The starting design is a nanobody (VHH) of 126 residues, modelled against a nuclease from Microbacterium.

Target sequence, possibly a single domain: MSDNVIREVLPMQRAVVSAWPSAWIDALAMCADADGVALVTLAGERILLDARVRLGAGEPVAFHPVAEVLAVGGELIRARRR

Starting nanobody: EVQLVESGGGLVQAGDSLRLSCTASGRTLSNYLTAWFRQAPGKEREFVSVINLSSGYTDYADSVRGRFSISADSAKNTVYLQMNSLKPEDTAVYYCAVLVRPIAEGEIPPPSEVHWGQGTQVTVSS

The two are predicted to dock like this:
């Protein structure tokens, strides 16, 4: 069993991402800390996520709202919407 | 390729106003997310404000809400940050940034990138 939760997504999450690639939304990181991640999407929506990730302000990311997966620099990270 | 030039920084006193400009060349800003960030010496870069030019959506960091206003002039391909009631804590290099989505489609997620300006210094004396 892996304890590296930040870098692993569940098999079902991978399946949803693969089956529904059009659901990805581009976003810009506003901030991230131990309590969560704030994004602003290209459509102009602020999204708050529970995710164990360090993001610099201004980092480009993508969020899959159906699978609840965040993509950062080619890595997929579990990210539960608050 | 987009290139961004910030201008309008300077030295002002607390309580003064200042307007920053971010002018883009190479591409229009009309379909992109444009944001201001700032970085003070010895601190991490922080988000200030964002505008989506096509929808008109704007948002602000809590520390500047009510004092700063973001706007755009599409004809000049320019985004503005109006900074009122400036405080010494606002002292920083201010950067504009554009979230750009490359044309190519690929695996998930589609690649996207941020282009940064070189920054403009704002110094607020007490």
């Amino acid at each position: 069993m892996s304890d590296n939760v930040i870098r692993e997504v569940l098999p079902m999450q991978r399946a949803v991402v693969s089956a529904w690639p059009s659901a990805w939304i581009d976003a810009l990181a506003m901030c991230a800390d131990a309590d969560g991640v704030a994004l602003v999407t290209l459509a102009g929506e602020r999204i708050l996520l529970d995710a164990r990730v360090r993001l610099g302000a201004g980092e480009p990311v993508a969020f899959h709202p159906v699978a609840e997966v965040l993509a950062v620099g080619g890595e997929l990270i579990r990210a539960r919407r608050r | 390729e987009v290139q961004l030039v910030e201008s309008g920084g300077g030295l002002v006193q607390a309580g003064d106003s200042l307007r920053l400009s971010c002018t883009a060349s190479g591409r229009t800003l009309s379909n992109y997310l444009t944001a201001w960030f700032r970085q003070a010496p010895g601190k991490e870069r922080e988000f200030v404000s964002v505008i989506n030019l096509s929808s008109g959506y704007t948002d602000y960091a809590d520390s500047v809400r009510g004092r700063f206003s973001i706007s755009a002039d599409s004809a000049k391909n320019t985004v503005y940050l109006q900074m009122n009631s400036l405080k010494p804590e606002d002292t920083a290099v201010y950067y504009c940034a554009v979230l750009v989505r490359p044309i190519a489609e690929g695996e998930i997620p589609p690649p996207s990138e941020v282009h940064w300006g070189q920054g403009t210094q704002v110094t607020v004396s007490s």

Numbering is sequential along each chain, not by an antibody scheme. The binder lies across the target's strands, with Leu33 (CDR1) and Leu99 (CDR3) meeting around target Leu28. CDR2 covers the target from Val40 to Arg46, while the binder's framework rests on Met30, Ala57 and Gly58.

All structures and outcomes here are computed, and nothing has been measured in the lab. Each variant is compared with the reference, the best design up to that point.

## V114L

Binder Val114, in CDR3, packs against target Pro60. With leucine there, the modelled interface deteriorates sharply. The variant has no reliable pose, so the cause is uncertain, but the longer side chain may not fit where valine does.

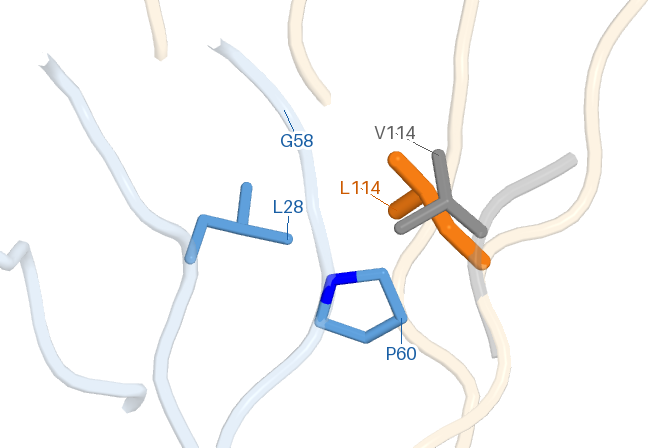
V114L near target Leu28, Gly58 and Pro60, with the old side chain gray, the new one orange and target residues blue. These views use one predicted model apiece and draw its polar contacts as dashes; the discussion ignores those that don't recur across predictions.

## S112D

Ser112 of CDR3 only grazes target Asp26, Pro60 and Val61. Aspartate gives a predicted loss, and the binder can no longer be placed with confidence. A larger, negatively charged group plausibly sits poorly so near Asp26.

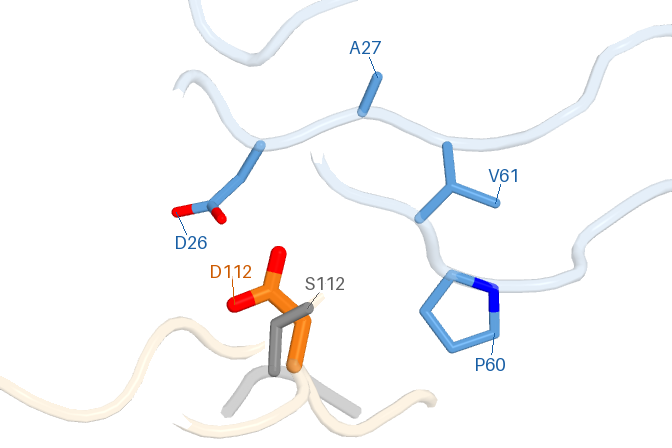
S112D with target Asp26, Pro60 and Val61.

## Y57S

In CDR2, Tyr57 lies against target Val40 and Gly44. The serine variant comes out behind in the prediction, with no dependable pose. Serine is probably too small to cover the surface that the ring covers.

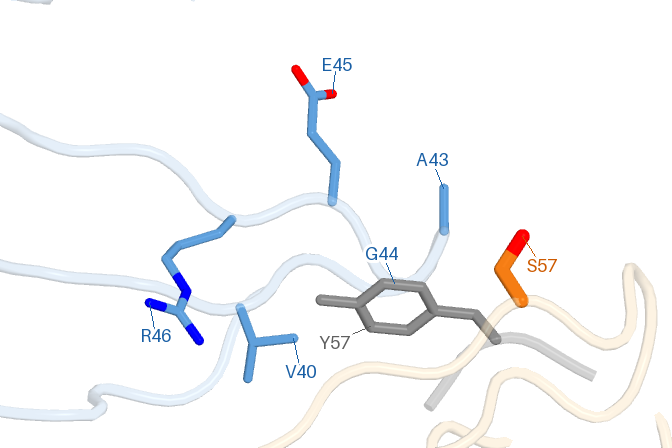
Y57S with target Val40, Gly44 and Glu45.

## L33F

Binder Leu33 touches two target leucines, Leu28 and Leu42. Phenylalanine is predicted to destabilize the complex severely. No convincing pose remains, and a rigid ring may simply be too bulky for this nonpolar patch.

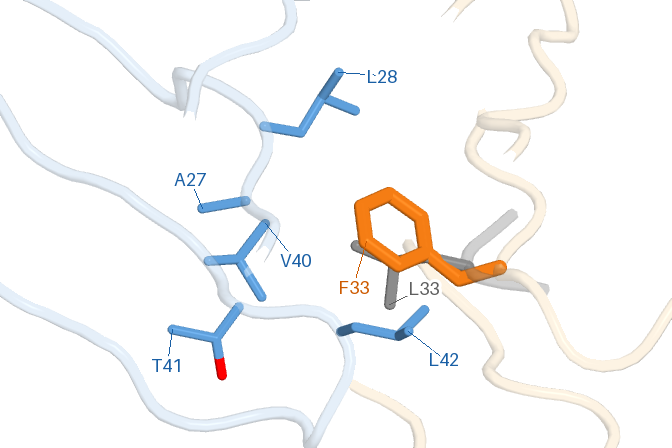
L33F with target Leu28, Val40 and Leu42.

## L33I

Isoleucine is the next replacement for Leu33, on the same two target leucines. The modelled interface deteriorates, though less than with phenylalanine, and the placement is again uncertain. Isoleucine matches leucine in size but branches nearer the backbone, which suggests that shape matters too.

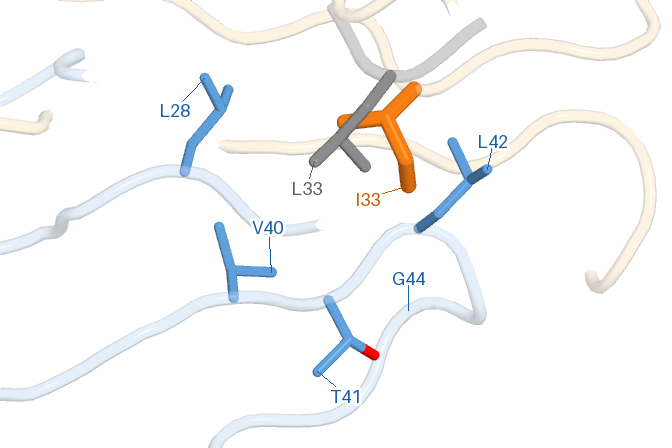
L33I with target Leu28, Val40 and Leu42.

## R101P

Arg101 of CDR3 forms a salt bridge with target Asp26. Proline brings a predicted gain, and this variant becomes the reference. The bridge is gone, and Pro101 packs on target Leu42 instead. That nonpolar contact, perhaps with a stiffer loop, seems to outweigh the lost charge pair.

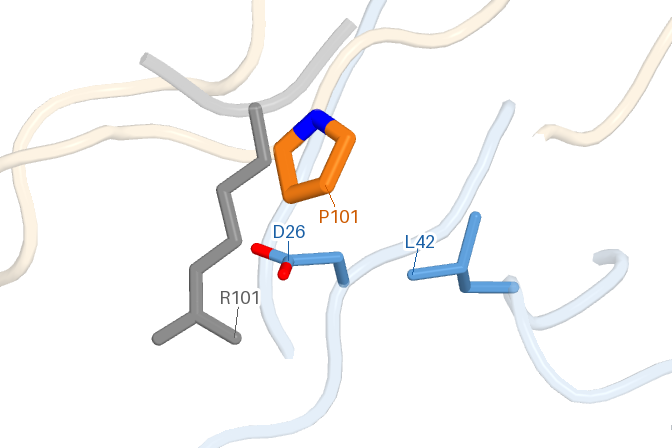
R101P with target Asp26 and Leu42.

## L33D

In the new reference, binder Leu33 contacts target Val40 as well as Leu28 and Leu42. Aspartate causes a large predicted loss and leaves no trustworthy pose. Burying a charge among these nonpolar side chains is likely to be costly.

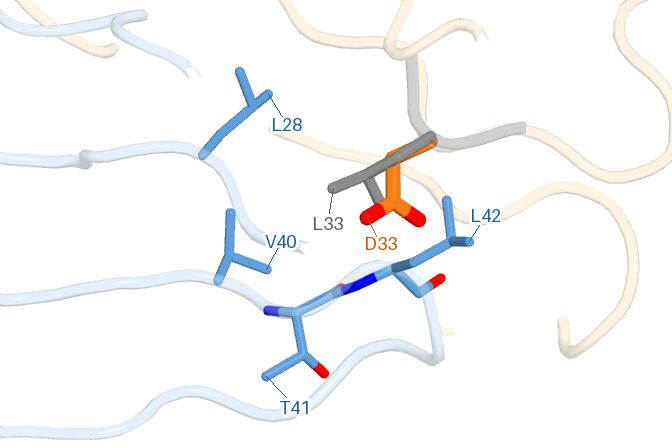
L33D overlaid on the earlier design's pose, with target Leu28, Val40 and Leu42.

## S112G

Binder Ser112 now makes a hydrogen bond to target Asp26. Glycine comes out ahead in the prediction, making R101P+S112G the reference. Gly112 only brushes target Pro60, while binder Leu33 picks up target Thr41 and binder Val114 loses target Leu28. Taken with the aspartate result, this suggests that a small, flexible residue helps the loop settle.

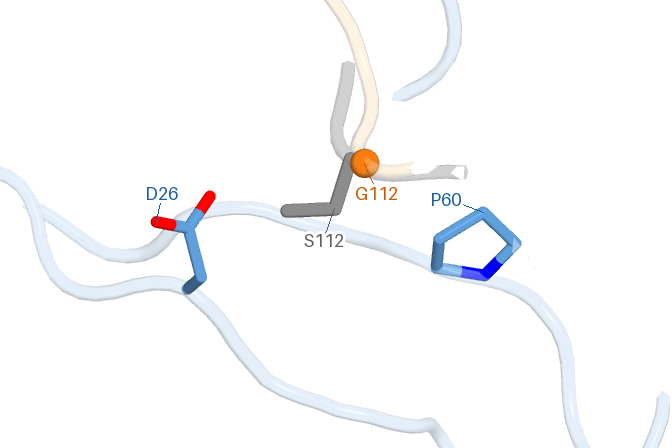
S112G with target Asp26 and Pro60.

## L99F

Leu99 of CDR3 sits on target Asp26, Ala27, Leu28 and Leu42. Phenylalanine leaves the prediction essentially unchanged and is not kept. The ring holds those contacts and adds target Pro60, and binder Phe37 and Pro102 also gain packing. Binder Leu33, Val50 and Tyr57 each lose some, so the shifts may cancel.

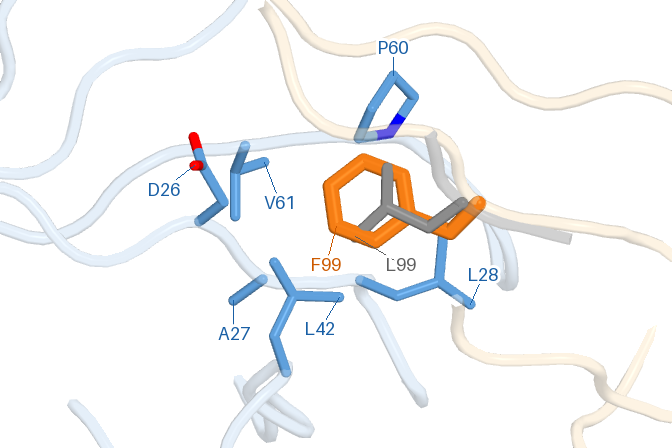
L99F with target Asp26, Ala27, Leu28, Leu42 and Pro60.

## E107Y

The backbone of CDR3 Glu107 hydrogen-bonds to target Trp24. The tyrosine variant comes out level in the prediction, so glutamate stays. Tyr107 packs on the target's helical Val17 and Ser18 instead, apparently an even trade.

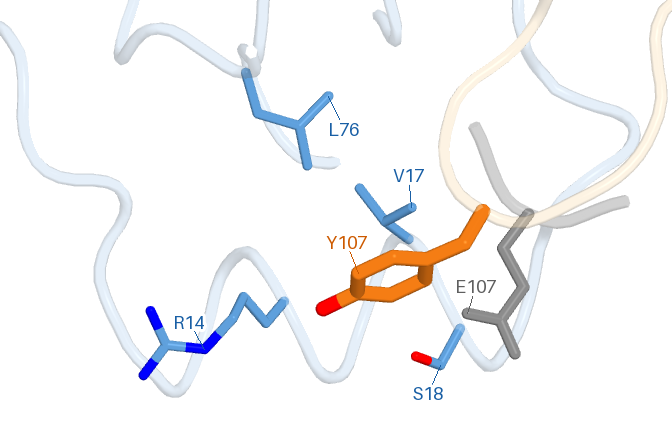
E107Y with target Val17 and Ser18.

## P102A

Pro102 of CDR3 makes only glancing contact with target Asp26. With alanine the modelled interface holds steady, and the reference stands. Ala102, which has the backbone NH that proline lacks, forms a backbone hydrogen bond to Asp26, as does binder Gly112. A looser loop may offset these bonds.

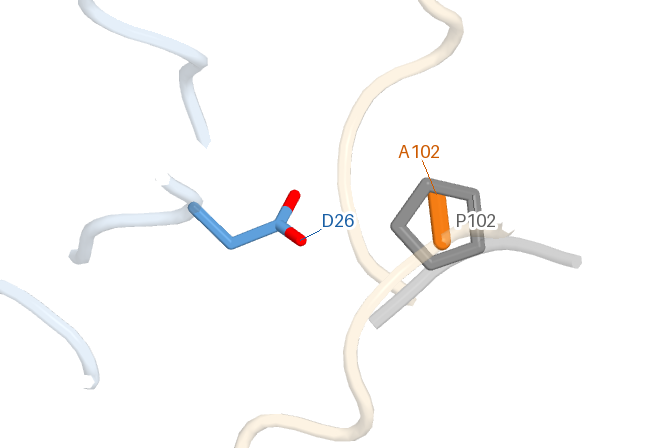
P102A with target Asp26.

## P111K

Pro111, also in CDR3, sits at the fringe of target Pro60. Lysine yields neither a predicted gain nor a loss and is dropped. It finds no lasting partner on the target, so this position probably contributes little.

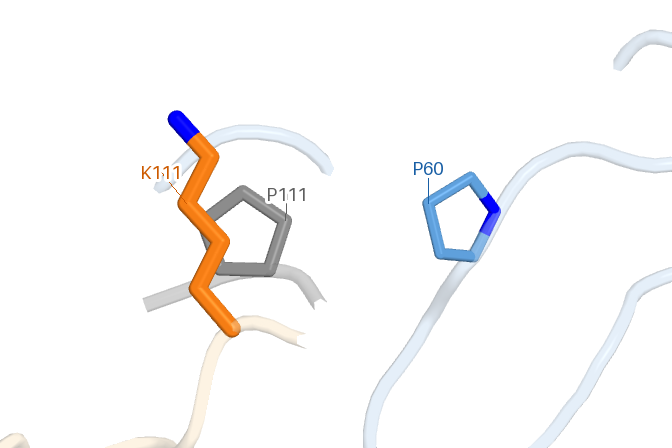
P111K with target Pro60.

## N52K

Asn52 of CDR2 hydrogen-bonds to the backbone of target Leu42. Lysine is predicted to stabilize the complex, and the reference becomes N52K+R101P+S112G. Lys52 bonds to the same backbone, so the contacts do not explain the gain. Its charged amine may be a better partner for a carbonyl oxygen.

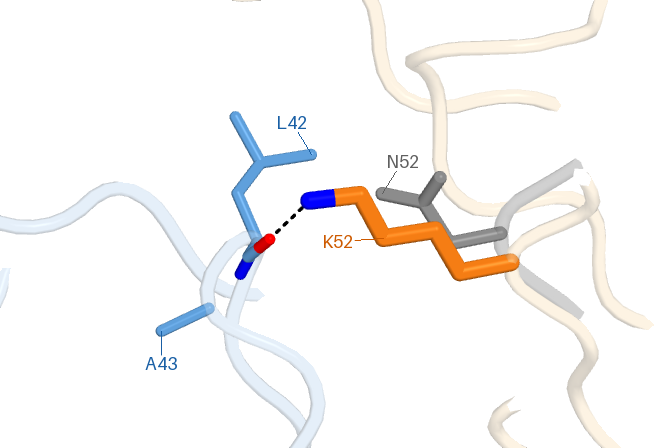
N52K with target Leu42 and Ala43.

## Y32L

Tyr32 of CDR1 has a marginal contact with target Leu42. Leucine makes no appreciable difference to the prediction and is not adopted. Its contact is just as faint, suggesting that neither side chain matters much to the interface.

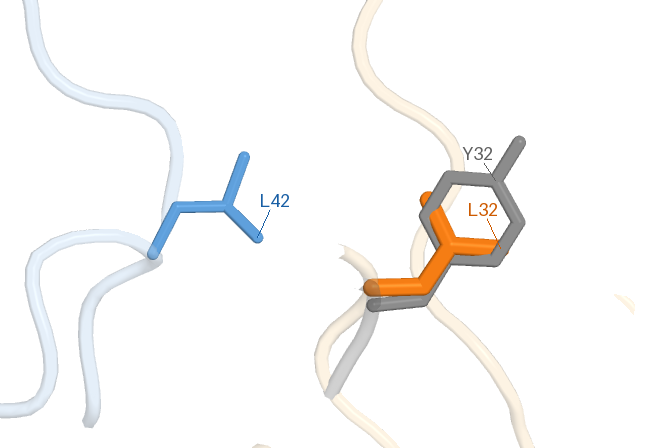
Y32L with target Leu42.

## P102A with Lys52 present

Binder Pro102 now packs against target Asp26, and alanine is tried again. The prediction stays about level, so proline remains. The backbone bonds from binder Ala102 and Gly112 to Asp26 reappear, but binder Glu107 loses its packing on target Ser18 and its bond to Trp24. The loop seems to exchange one foothold for another.

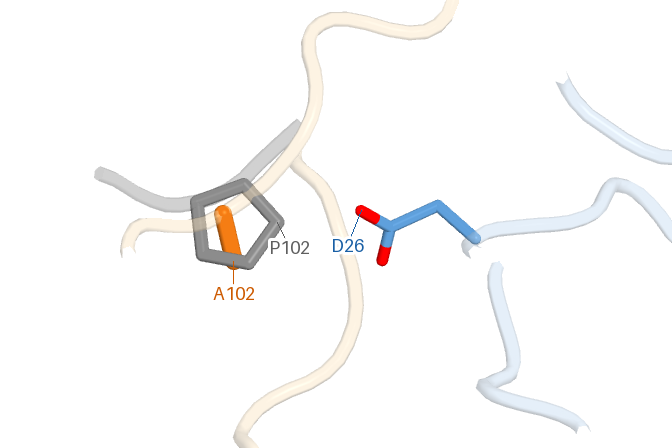
P102A in the Lys52 background, with target Asp26.

## A104R

Ala104 of CDR3 has no persistent contact with the target. With arginine the modelled interface is neither better nor worse, and the reference is retained. Arg104 packs on target Trp24, hydrogen-bonds to its backbone and forms a salt bridge with Asp26, while binder Pro109 gains target Ala62. The cost of ordering and desolvating a long, charged side chain may cancel the benefit.

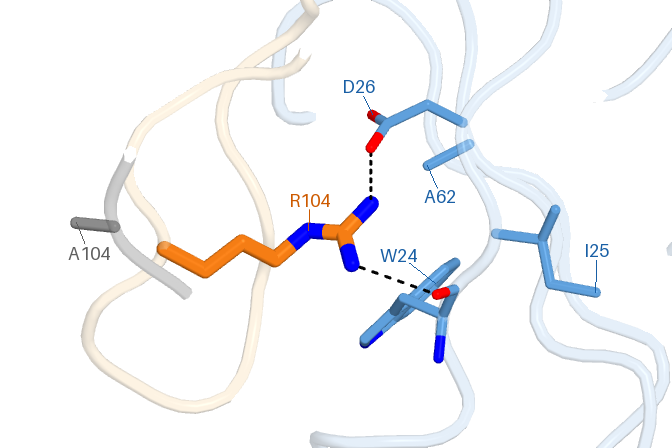
A104R with target Trp24, Asp26 and Ala62.

## The resulting design

The best design is N52K+R101P+S112G. It comes out far ahead of the start in the prediction, and its interface is modelled with confidence.

Final sequence: EVQLVESGGGLVQAGDSLRLSCTASGRTLSNYLTAWFRQAPGKEREFVSVIKLSSGYTDYADSVRGRFSISADSAKNTVYLQMNSLKPEDTAVYYCAVLVPPIAEGEIPPPGEVHWGQGTQVTVSS

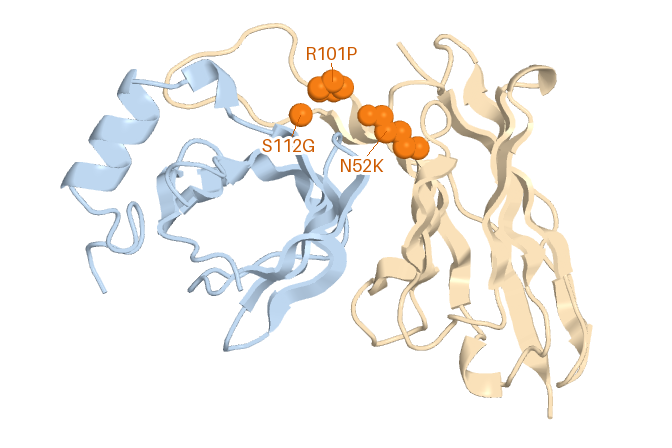
The final complex, with the target pale blue, the binder pale orange and the side chains that differ from the start as orange spheres.

## What this target wants

The predictions favor closely fitted nonpolar side chains over target Leu28, Val40, Leu42 and Pro60. On the binder, that means leucine at 33, leucine or phenylalanine at 99, proline at 101 and valine at 114. In CDR2 they favor the Tyr57 ring against target Gly44 and Glu45, and Lys52 bonding to the Leu42 backbone. Glycine is the preferred residue of those tried at 112.

The binder's framework also supports the modelled interface: Phe37, Arg45 and Trp116 meet target Ala57 and Gly58, and Phe47 covers Met30. Binder Asp59 pairs with target Arg46. None of these positions is varied, so their importance is untested.

The predictions argue against a ring, a β-branch or a negative charge at 33, leucine at 114, aspartate at 112 and shrinking Tyr57 to serine. Binder positions 32, 102, 104, 107 and 111 tolerate the replacements tried, but extra hydrogen bonds or a salt bridge to target Asp26 bring no predicted gain.